The target is a putative zinc ribbon domain-containing protein: MEEKYCQSCAMPMGDTDEMYGSNLDGTKNEDYCKYCYMEGTFTSDISMEKMIEVCVPHMVSANSAMNEDEARKMMKEFFPTLKRWKIG

The starting antibody Fv, numbered sequentially along each chain, is: VH: QVQLVQSGAEVKKPGSSVKVSCKASGYTSLLYGYSWVRQAPGQGLEYLGYISLVILTANYNEKFKGRVTITADKSTSTAYMELSSLRSEDTAVYYCARTAFWEEDPYGEQVWGQGTMVTVSS VL: DVVMTQSPLSLPVTLGQPASISCRSSQSVVNSYGINLLNWFQQRPGQSPRRLIYKASTRASGVPDRFSGSGSGTDFTLKISRVEAEDVGVYYCMQGRKFPPTFGQGTKLEIK

Here is the predicted structure of the unmutated complex.
Amino acid sequence: MEEKYCQSCAMPMGDTDEMYGSNLDGTKNEDYCKYCYMEGTFTSDISMEKMIEVCVPHMVSANSAMNEDEARKMMKEFFPTLKRWKIG
Amino acid sequence: QVQLVQSGAEVKKPGSSVKVSCKASGYTSLLYGYSWVRQAPGQGLEYLGYISLVILTANYNEKFKGRVTITADKSTSTAYMELSSLRSEDTAVYYCARTAFWEEDPYGEQVWGQGTMVTVSS
Amino acid sequence: DVVMTQSPLSLPVTLGQPASISCRSSQSVVNSYGINLLNWFQQRPGQSPRRLIYKASTRASGVPDRFSGSGSGTDFTLKISRVEAEDVGVYYCMQGRKFPPTFGQGTKLEIK
């Protein structure tokens, strides 16, 4: 199975439409999750660095092996490869 | 559904090494990391270490300093734990676990392998 | 390392009755965001552990609502509102605030 994850926050989106964001016409957006993208626009106009800071507490809450600094390091390595943050 | 399948049981002599594999099947992602936890017979759970598939850098419990090595192969979605200089007190079931990436992860669960019994006896 | 202490270590319970398990940490498990990094795990006989609760009180996906967690800081409780036969096993708390994560000794729940 191929992985699908949000190109803004790296959220896994899964096999159903439940986690996917929406385009302006109401159809599923294939690139972004519902928390990042709704009705054809990003839900927040923030920098990648601020997005990482928003994500840190959620990631460390889910992953007991990762402290805040490790979560930041991982996201600083990975987020620049995502469509939203690539090439600015 | 995601499954973690571990390599089979091993019987080892003191002073040798063991390497346990943990292969993820079903939905896979480079974003997940893997933890290794062990349980001696009739005892509780003890954390060994963690590896992120993104960074491929492992964190180890200091208790196992220099004896444990955790690695992963991104292309096969397989994590490995090697424990060297084995002692009788290393006899345990060794578990791998894939940690949920997000709180609202649609794959929903922290996933554990079936465990690998490692018996260290002379 | 953060020491996690559970009580009781053995918990015989009549089917259909409530059960309560206590967990105390040697230091606070609250992070800089005010989140309690405390987990509860269930291990049924012969099975791998399964996460029931994270963030002290949030049920993991697929966990029945008869399981609930509460507490903050250093004192935490897992409750089962009505014990069922499938709940037999050992329950562990685990802190994720300081590496390495550490587990309590476990509480063996049995049907009497």
């Amino acid at each position: 199975m191929e992985e699908k994850y949000c190109q803004s926050c790296a959220m896994p989106m899964g096999d159903t439409d439940e986690m996917y964001g929406s385009n302006l016409d109401g159809t599923k957006n294939e690139d972004y999750c519902k928390y990042c993208y709704m009705e054809g626009t990003f839900t927040s106009d923030i920098s990648m660095e601020k997005m990482i800071e928003v994500c840190v507490p959620h990631m460390v809450s889910a992953n007991s092996a990762m402290n805040e600094d490790e979560a930041r390091k991982m996201m600083k390595e990975f987020f620049p490869t995502l469509k939203r943050w690539k090439i600015g | 559904q995601v499954q973690l399948v571990q390599s089979g049981a091993e019987v080892k002599k003191p002073g040798s090494s063991v390497k346990v594999s943990c292969k993820a099947s079903g939905y896979t992602s480079l974003l997940y990391g893997y933890s290794w936890v062990r349980q001696a017979p009739g005892q509780g759970l003890e954390y060994l270490g963690y590896i992120s598939l993104v960074i491929l850098t492992a964190n180890y419990n200091e208790k196992f300093k220099g004896r444990v090595t955790i690695t992963a192969d991104k292309s096969t979605s397989t994590a490995y734990m090697e424990l060297s200089s084995l002692r009788s007190e290393d006899t345990a079931v060794y578990y791998c676990a894939r940690t949920a990436f997000w709180e609202e992860d649609p794959y929903g669960e922290q996933v554990w392998g079936q465990g690998t019994m490692v018996t260290v006896s002379s | 390392d953060v020491v996690m202490t559970q009580s009781p270590l053995s918990l015989p319970v009549t089917l259909g009755q409530p059960a309560s398990i206590s967990c105390r940490s040697s230091q606070s498990v609250v992070n800089s965001y005010g989140i309690n990094l405390l987990n509860w795990f269930q291990q049924r006989p012969g099975q791998s552990p399964r996460r029931l609760i994270y963030k002290a009180s949030t049920r993991a996906s697929g966990v029945p609502d008869r399981f609930s967690g509460s507490g903050s800081g250093t004192d935490f409780t897992l409750k089962i509102s009505r014990v069922e036969a499938e709940d037999v096993g050992v329950y562990y708390c685990m802190q994720g605030r300081k590496f390495p994560p550490t587990f309590g000794q476990g509480t063996k729940l049995e049907i009497k």

All structures and binding effects described here are inferred by computation rather than observed in experiments.

The first round swaps in heavy E103K, which is predicted to hinder binding. The original glutamate, in CDR-H3, rests against S61 in a target loop. Lysine reverses the charge and lengthens the side chain, either of which might be unwelcome, but the variant cannot be placed reliably on the target, so the cause is uncertain. The starting design remains the running best.

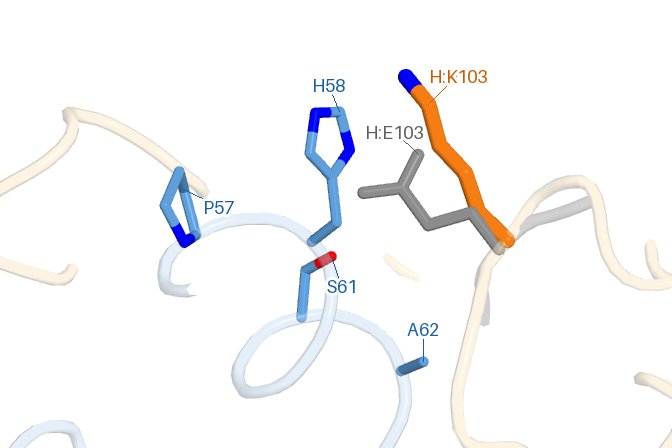
Heavy E103K is shown with the old side chain in gray, the new one in orange, and target P57, H58, S61 and A62 in blue. These views use one predicted model apiece and draw its polar contacts as dashes; the description keeps to bonds found in a majority of the models.

The computed outcome of heavy Y107L, in round two, is no real change in binding. This CDR-H3 tyrosine hydrogen bonds to target D15, whereas leucine, lacking a polar group, lies against target E3 and G14. The new packing may offset the lost bond, or the bond may contribute little. Tyrosine is retained.

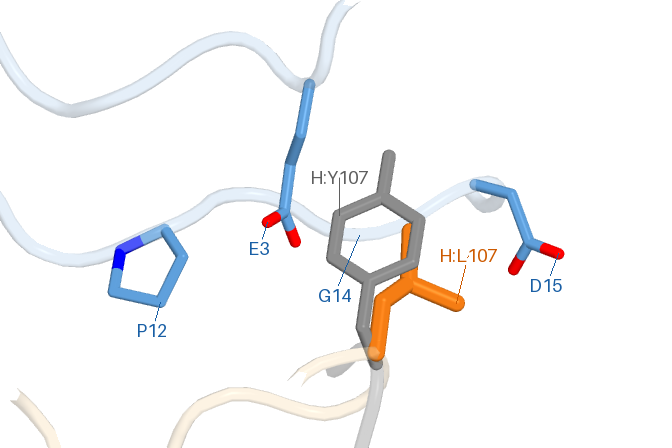
Heavy Y107L is shown with target E3, P12, G14 and D15.

On the prediction for round three, light Y33D would make binding weaker. The CDR-L1 tyrosine covers the target's helical residues V56, P57 and E68 and hydrogen bonds to its R72. No dependable complex emerges with aspartate, which plausibly offers too little surface for the valine and proline while bringing a negative charge near the glutamate. The swap is dropped.

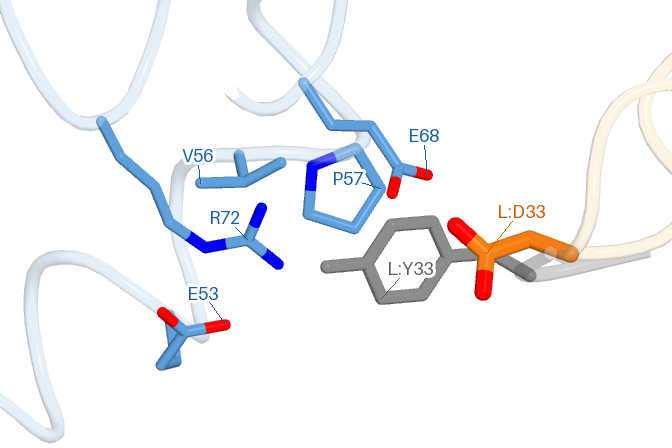
Light Y33D appears beside target E53, V56, P57, E68 and R72.

Round four sets heavy E103L against the running best, and the variant is expected to bind more weakly. Its position on the target is unresolved, leaving it unclear what replaces the glutamate's contact with target S61. Since neutral leucine and positive lysine both fall short, charge reversal alone is an unlikely explanation. The glutamate, whose own shape or polarity may matter, stays.

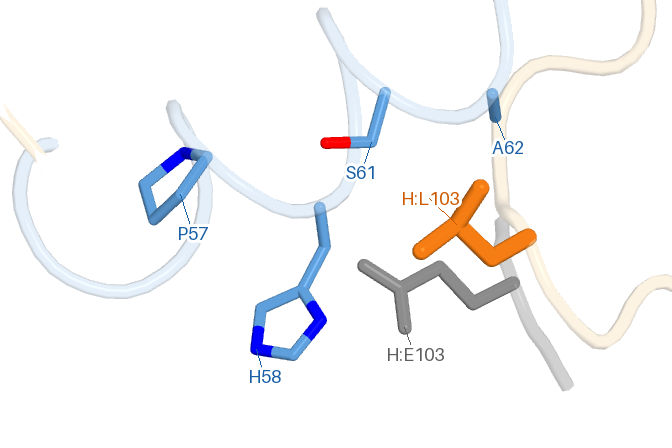
Heavy E103L is drawn with target P57, H58, S61 and A62.

In round five, heavy Y50V hinders modelled binding. The CDR-H2 tyrosine hydrogen bonds to target N63 and lies along the loop at N63, A65 and M66. Valine is probably too short to span this surface and has no hydroxyl, although the variant gives no trustworthy arrangement in which to check this. The running best is unchanged.

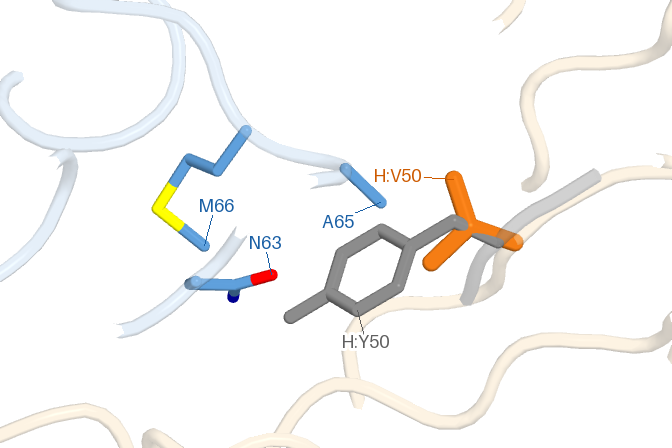
Heavy Y50V is shown near target N63, A65 and M66.

Round six combines heavy L31W, heavy P106L and light F99M, and the predicted outcome is a loss of binding. Beforehand, heavy L31 in CDR-H1 nestles among target Y5, A10 and F78, heavy P106 in CDR-H3 meets target P12, and light F99 in CDR-L3 grazes target A65. Tryptophan could crowd its site, and removing proline could loosen CDR-H3. With simultaneous swaps and no reliable complex, blame cannot be assigned, and all are set aside.

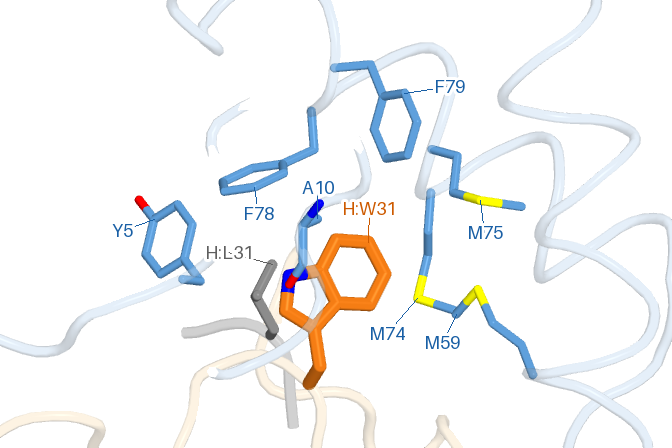
Heavy L31W is drawn among target residues including Y5, A10, M74 and F78.

Heavy L31Y alone, in round seven, would make binding weaker according to the prediction. The tyrosine's contacts cannot be established, but the site formed by target Y5, A10 and F78 may suit a compact aliphatic group better than a large ring. That reading also fits the preceding round, without proving that tryptophan was responsible there. Leucine is kept.

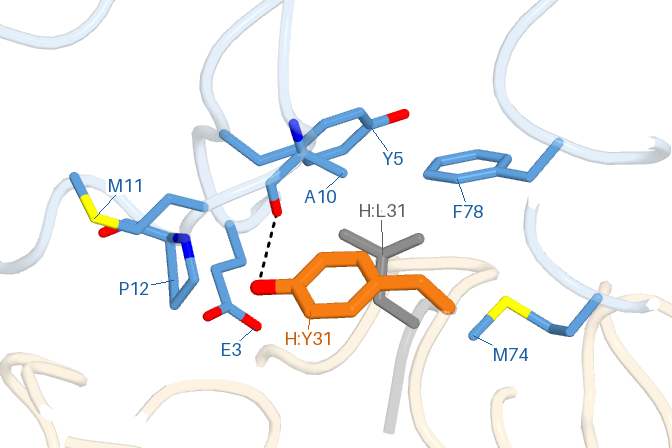
Heavy L31Y appears with target residues including Y5, A10, P12 and F78.

In round eight, the heavy L30H variant and the running best are expected to bind about equally. This CDR-H1 leucine hydrogen bonds to target E3 through its backbone, while histidine makes no persistent contact. Neither that bond nor the leucine side chain appears decisive, and the swap is not adopted.

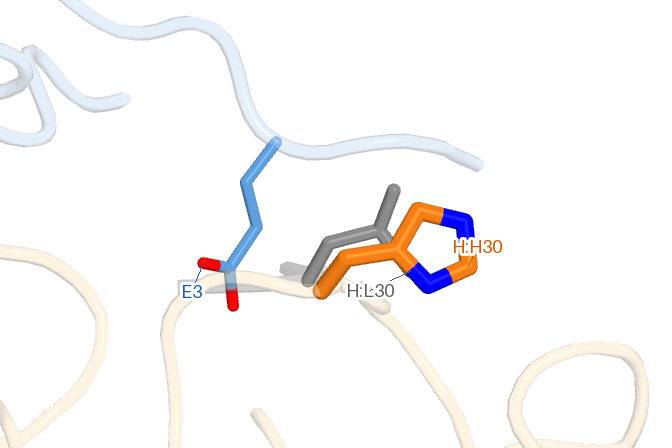
Heavy L30H is shown beside target E3.

Round nine joins heavy T99N, W102I and E104I in CDR-H3, a combination computed to be roughly binding-neutral. Heavy N99 keeps the threonine's contact with target N63 and adds a hydrogen bond. Where heavy W102 spreads over target C9, A10, M11, P12, C55 and H58, the smaller isoleucine retains only M11, C55 and H58. Heavy I104 settles against target M11 and Y35, whereas the glutamate only brushed M11.

Elsewhere, heavy Y27, L31 and A100 gain contacts with target G14, P12 and A62, respectively, and heavy Y107 loses its bond to target D15. Gains and losses may cancel, so no swap can be called neutral by itself. None is carried forward.

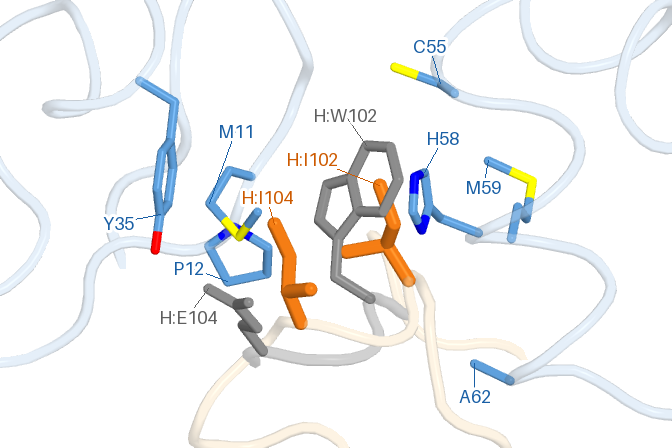
Heavy W102I and E104I are drawn with target residues including M11, P12, Y35, C55 and H58.

The predicted result of heavy Y50Q, in round ten, is a loss of binding. Glutamine can form hydrogen bonds, but no credible complex shows it taking the tyrosine's place against target N63, A65 and M66. As both a polar and a small hydrophobic replacement fare worse, the broad aromatic side chain seems to be what suits this loop. Tyrosine again stays.

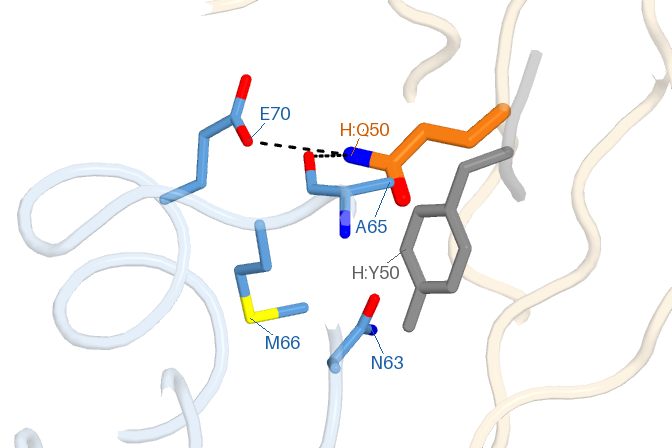
Heavy Y50Q is shown with target N63, A65, M66 and E70.

Round eleven brings together heavy N59I, light I35P and light Y54F, which on this prediction would weaken binding. In the running best, heavy N59 in CDR-H2 hydrogen bonds to target E70, light I35 in CDR-L1 leans on target P57, and light Y54 in the framework skims target S61. Isoleucine cannot make the asparagine's side-chain bond, and proline may distort CDR-L1. The variant's placement is uncertain and the effects cannot be separated, so the cause stays open and the set is dropped.

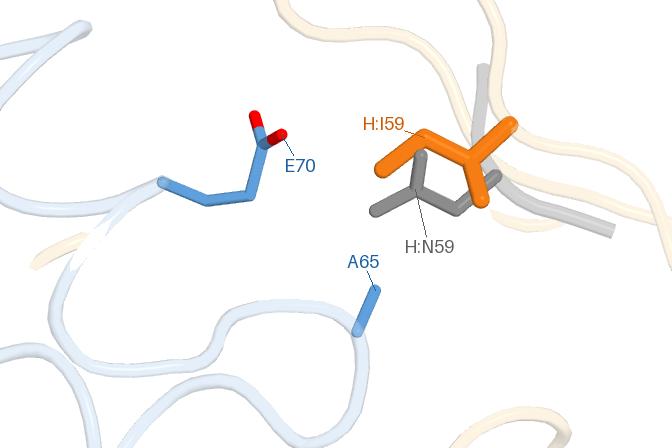
Heavy N59I appears near target A65 and E70.

In round twelve, the light L37R variant is predicted to bind more tightly than the running best. The CDR-L1 leucine scarcely reaches target V60. Arginine lies against that residue and hydrogen bonds to the target backbone at V60, N63 and M66, where a helix gives way to a loop. Such a turn can expose carbonyl oxygens, which probably suit a long side chain tipped with hydrogen bond donors.

Other light-chain residues also engage: Y54 meets target A62, K55 hydrogen bonds to target S61, and R97 forms a salt bridge with target E68. This variant becomes the running best.

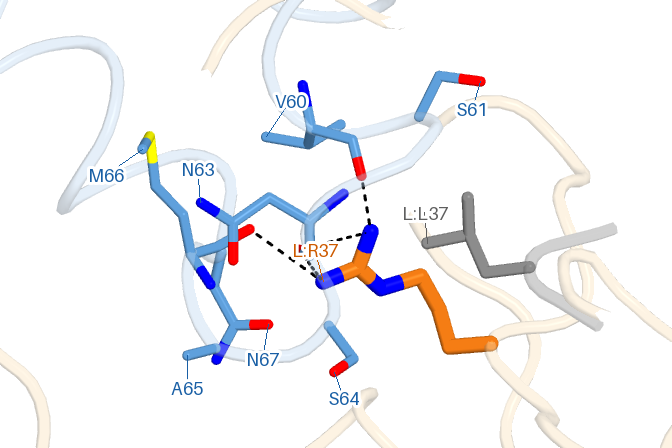
Light L37R is shown with target V60, S61 and N63 through N67.

Round thirteen applies heavy T99F, heavy Q110E and light F99S, which together help predicted binding. In CDR-H3, heavy F99 extends the threonine's contact with target N63 to A65 and M66, and heavy E110 hydrogen bonds to target S64, where glutamine had no lasting contact. Light S99 stays peripheral, exchanging the phenylalanine's faint contact with target A65 for equally faint ones with N67 and E70.

Heavy Y50 now touches and hydrogen bonds to target E70, and heavy E104 bonds to target H58, although heavy T28 loses its bonds to target M1 and E3. Fuller coverage of the target loop may explain the gain, but no single swap can be credited. All three enter the running best.

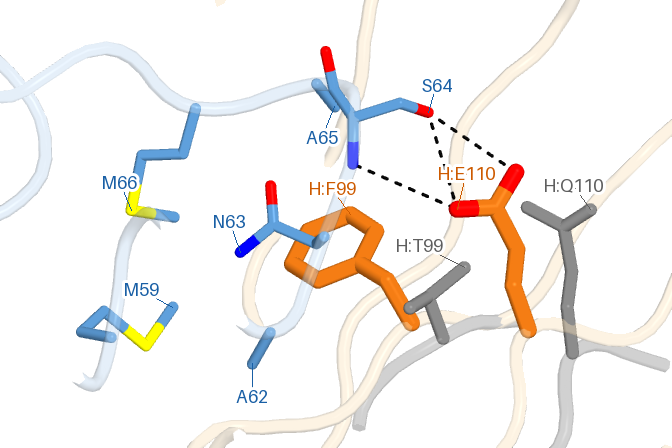
Heavy T99F and Q110E are drawn with target M59 and A62 through M66.

The modelled outcome of heavy D105Y, in round fourteen, is no appreciable change in binding. The CDR-H3 aspartate contacts target P12, and tyrosine reaches E3 and G14 as well, while light N31 loses contact with target E68. Extra surface near the target's N-terminus apparently brings no net benefit, and aspartate remains.

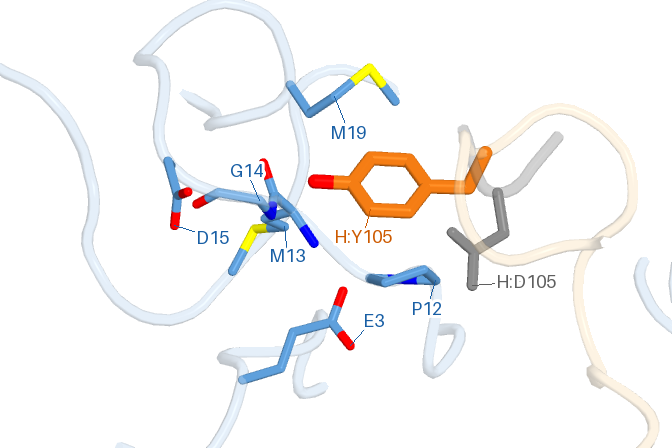
Heavy D105Y appears with target residues including E3, P12, G14 and D15.

In round fifteen, the prediction is that heavy F99G would leave binding about the same. Glycine gives up the ring's packing against target N63, A65 and M66 and only grazes A62 and N63. Heavy W102 also loses its hold on target A10 and P12. In possible compensation, heavy A100 forms a backbone hydrogen bond with target A62, heavy E103 bonds to target H58, and heavy Y27 meets target G14. Phenylalanine is kept, but its ring seems unnecessary for the gain in round thirteen.

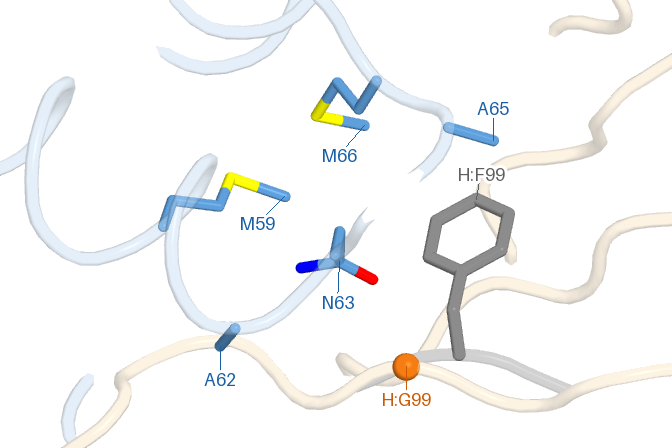
Heavy F99G is shown with target M59, A62, N63, A65 and M66.

Round sixteen compares heavy S29K with the running best, and the two are computed to bind much alike. The CDR-H1 serine hydrogen bonds to target E3, while lysine finds no stable partner despite its complementary charge. Heavy N59, F101 and W102 gain contacts with target E70, M66 and M59, respectively, as heavy E103 leaves target S61 and light N31 leaves target E68. The serine's bond looks dispensable, though the swap is not taken up.

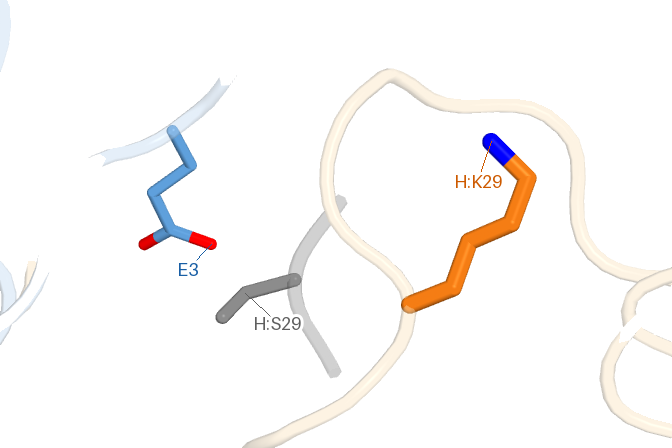
Heavy S29K is drawn beside target E3.

In round seventeen, heavy S52V is predicted to help binding. The CDR-H2 serine lies just within reach of target M74, and valine lightly touches both M66 and M74. A small nonpolar group may suit these methionines better than a hydroxyl, but such marginal contacts do not fully explain the result. Farther away, heavy Y27 meets target E3, and heavy T28 contacts target E2 and regains a backbone bond with M1. Heavy L31 and E103 lose contact with target A10 and S61, respectively, and heavy E104 loses its bond to target H58. Valine joins the running best.

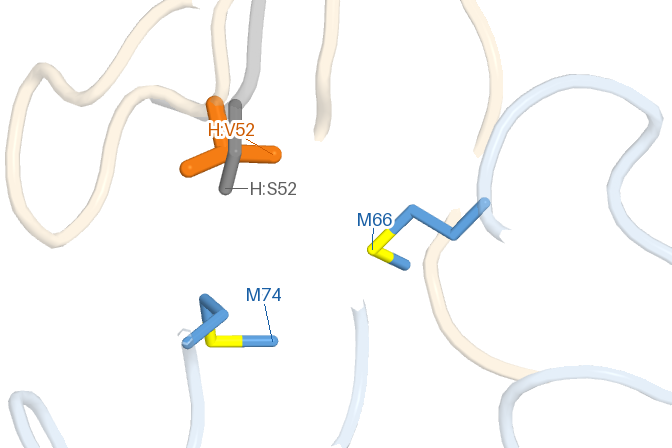
Heavy S52V is shown with target M66 and M74.

The expected outcome of heavy W102N, in round eighteen, is a loss of binding. Tryptophan bridges the target's loop residues A10, M11 and P12 and its helical residues H58 and M59, whereas asparagine touches only M11. Heavy T28, N59 and F99 also lose contacts with target E2, E70 and A65, respectively. New interactions of heavy Y47 with target A65, light Y33 with target E53 and light I35 with target P57 apparently fail to compensate. A small polar side chain seems poorly matched to this largely nonpolar patch, and tryptophan is retained.

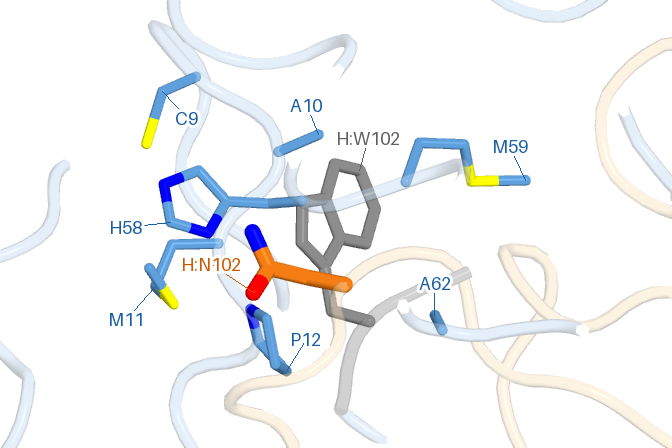
Heavy W102N appears with target C9 through P12, H58, M59 and A62.

The best design overall is that of round seventeen, which carries heavy S52V, T99F and Q110E with light L37R and F99S. It is predicted to bind far better than the starting design, with a confidently modelled interface.

Its sequence is: VH: QVQLVQSGAEVKKPGSSVKVSCKASGYTSLLYGYSWVRQAPGQGLEYLGYIVLVILTANYNEKFKGRVTITADKSTSTAYMELSSLRSEDTAVYYCARFAFWEEDPYGEEVWGQGTMVTVSS VL: DVVMTQSPLSLPVTLGQPASISCRSSQSVVNSYGINRLNWFQQRPGQSPRRLIYKASTRASGVPDRFSGSGSGTDFTLKISRVEAEDVGVYYCMQGRKSPPTFGQGTKLEIK

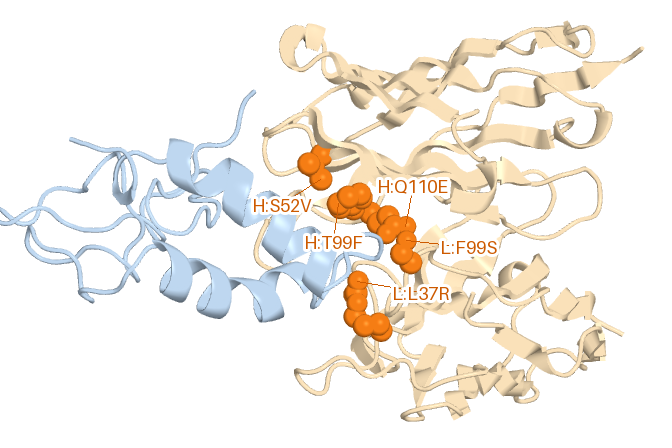
The whole final complex shows the target in pale blue and the binder in pale orange, with side chains that differ from the start as orange spheres.

The predictions favor a binder that engages the target from V56 to E70 through both hydrogen bonds and broad packing. The best-isolated gains come from arginine at light 37, which reaches the target backbone at V60, N63 and M66, and valine at heavy 52, beside target M66 and M74. Heavy F99, heavy E110 and light S99 are supported only as a group, within which the phenylalanine appears replaceable. Tyrosines are preferred at light 33 and heavy 50, leucine at heavy 31, and glutamate at heavy 103. Heavy 102 appears to need a hydrophobic side chain, with isoleucine tolerated in place of tryptophan at least when accompanied by other swaps.

The predictions disfavor shrinking either tyrosine, placing a large ring at heavy 31, putting a small polar residue at heavy 102, or exchanging heavy E103 for lysine or leucine. The swaps tried at heavy 29, 30, 105 and 107, which face the target's N-terminal region, make little computed difference, even when they add contacts.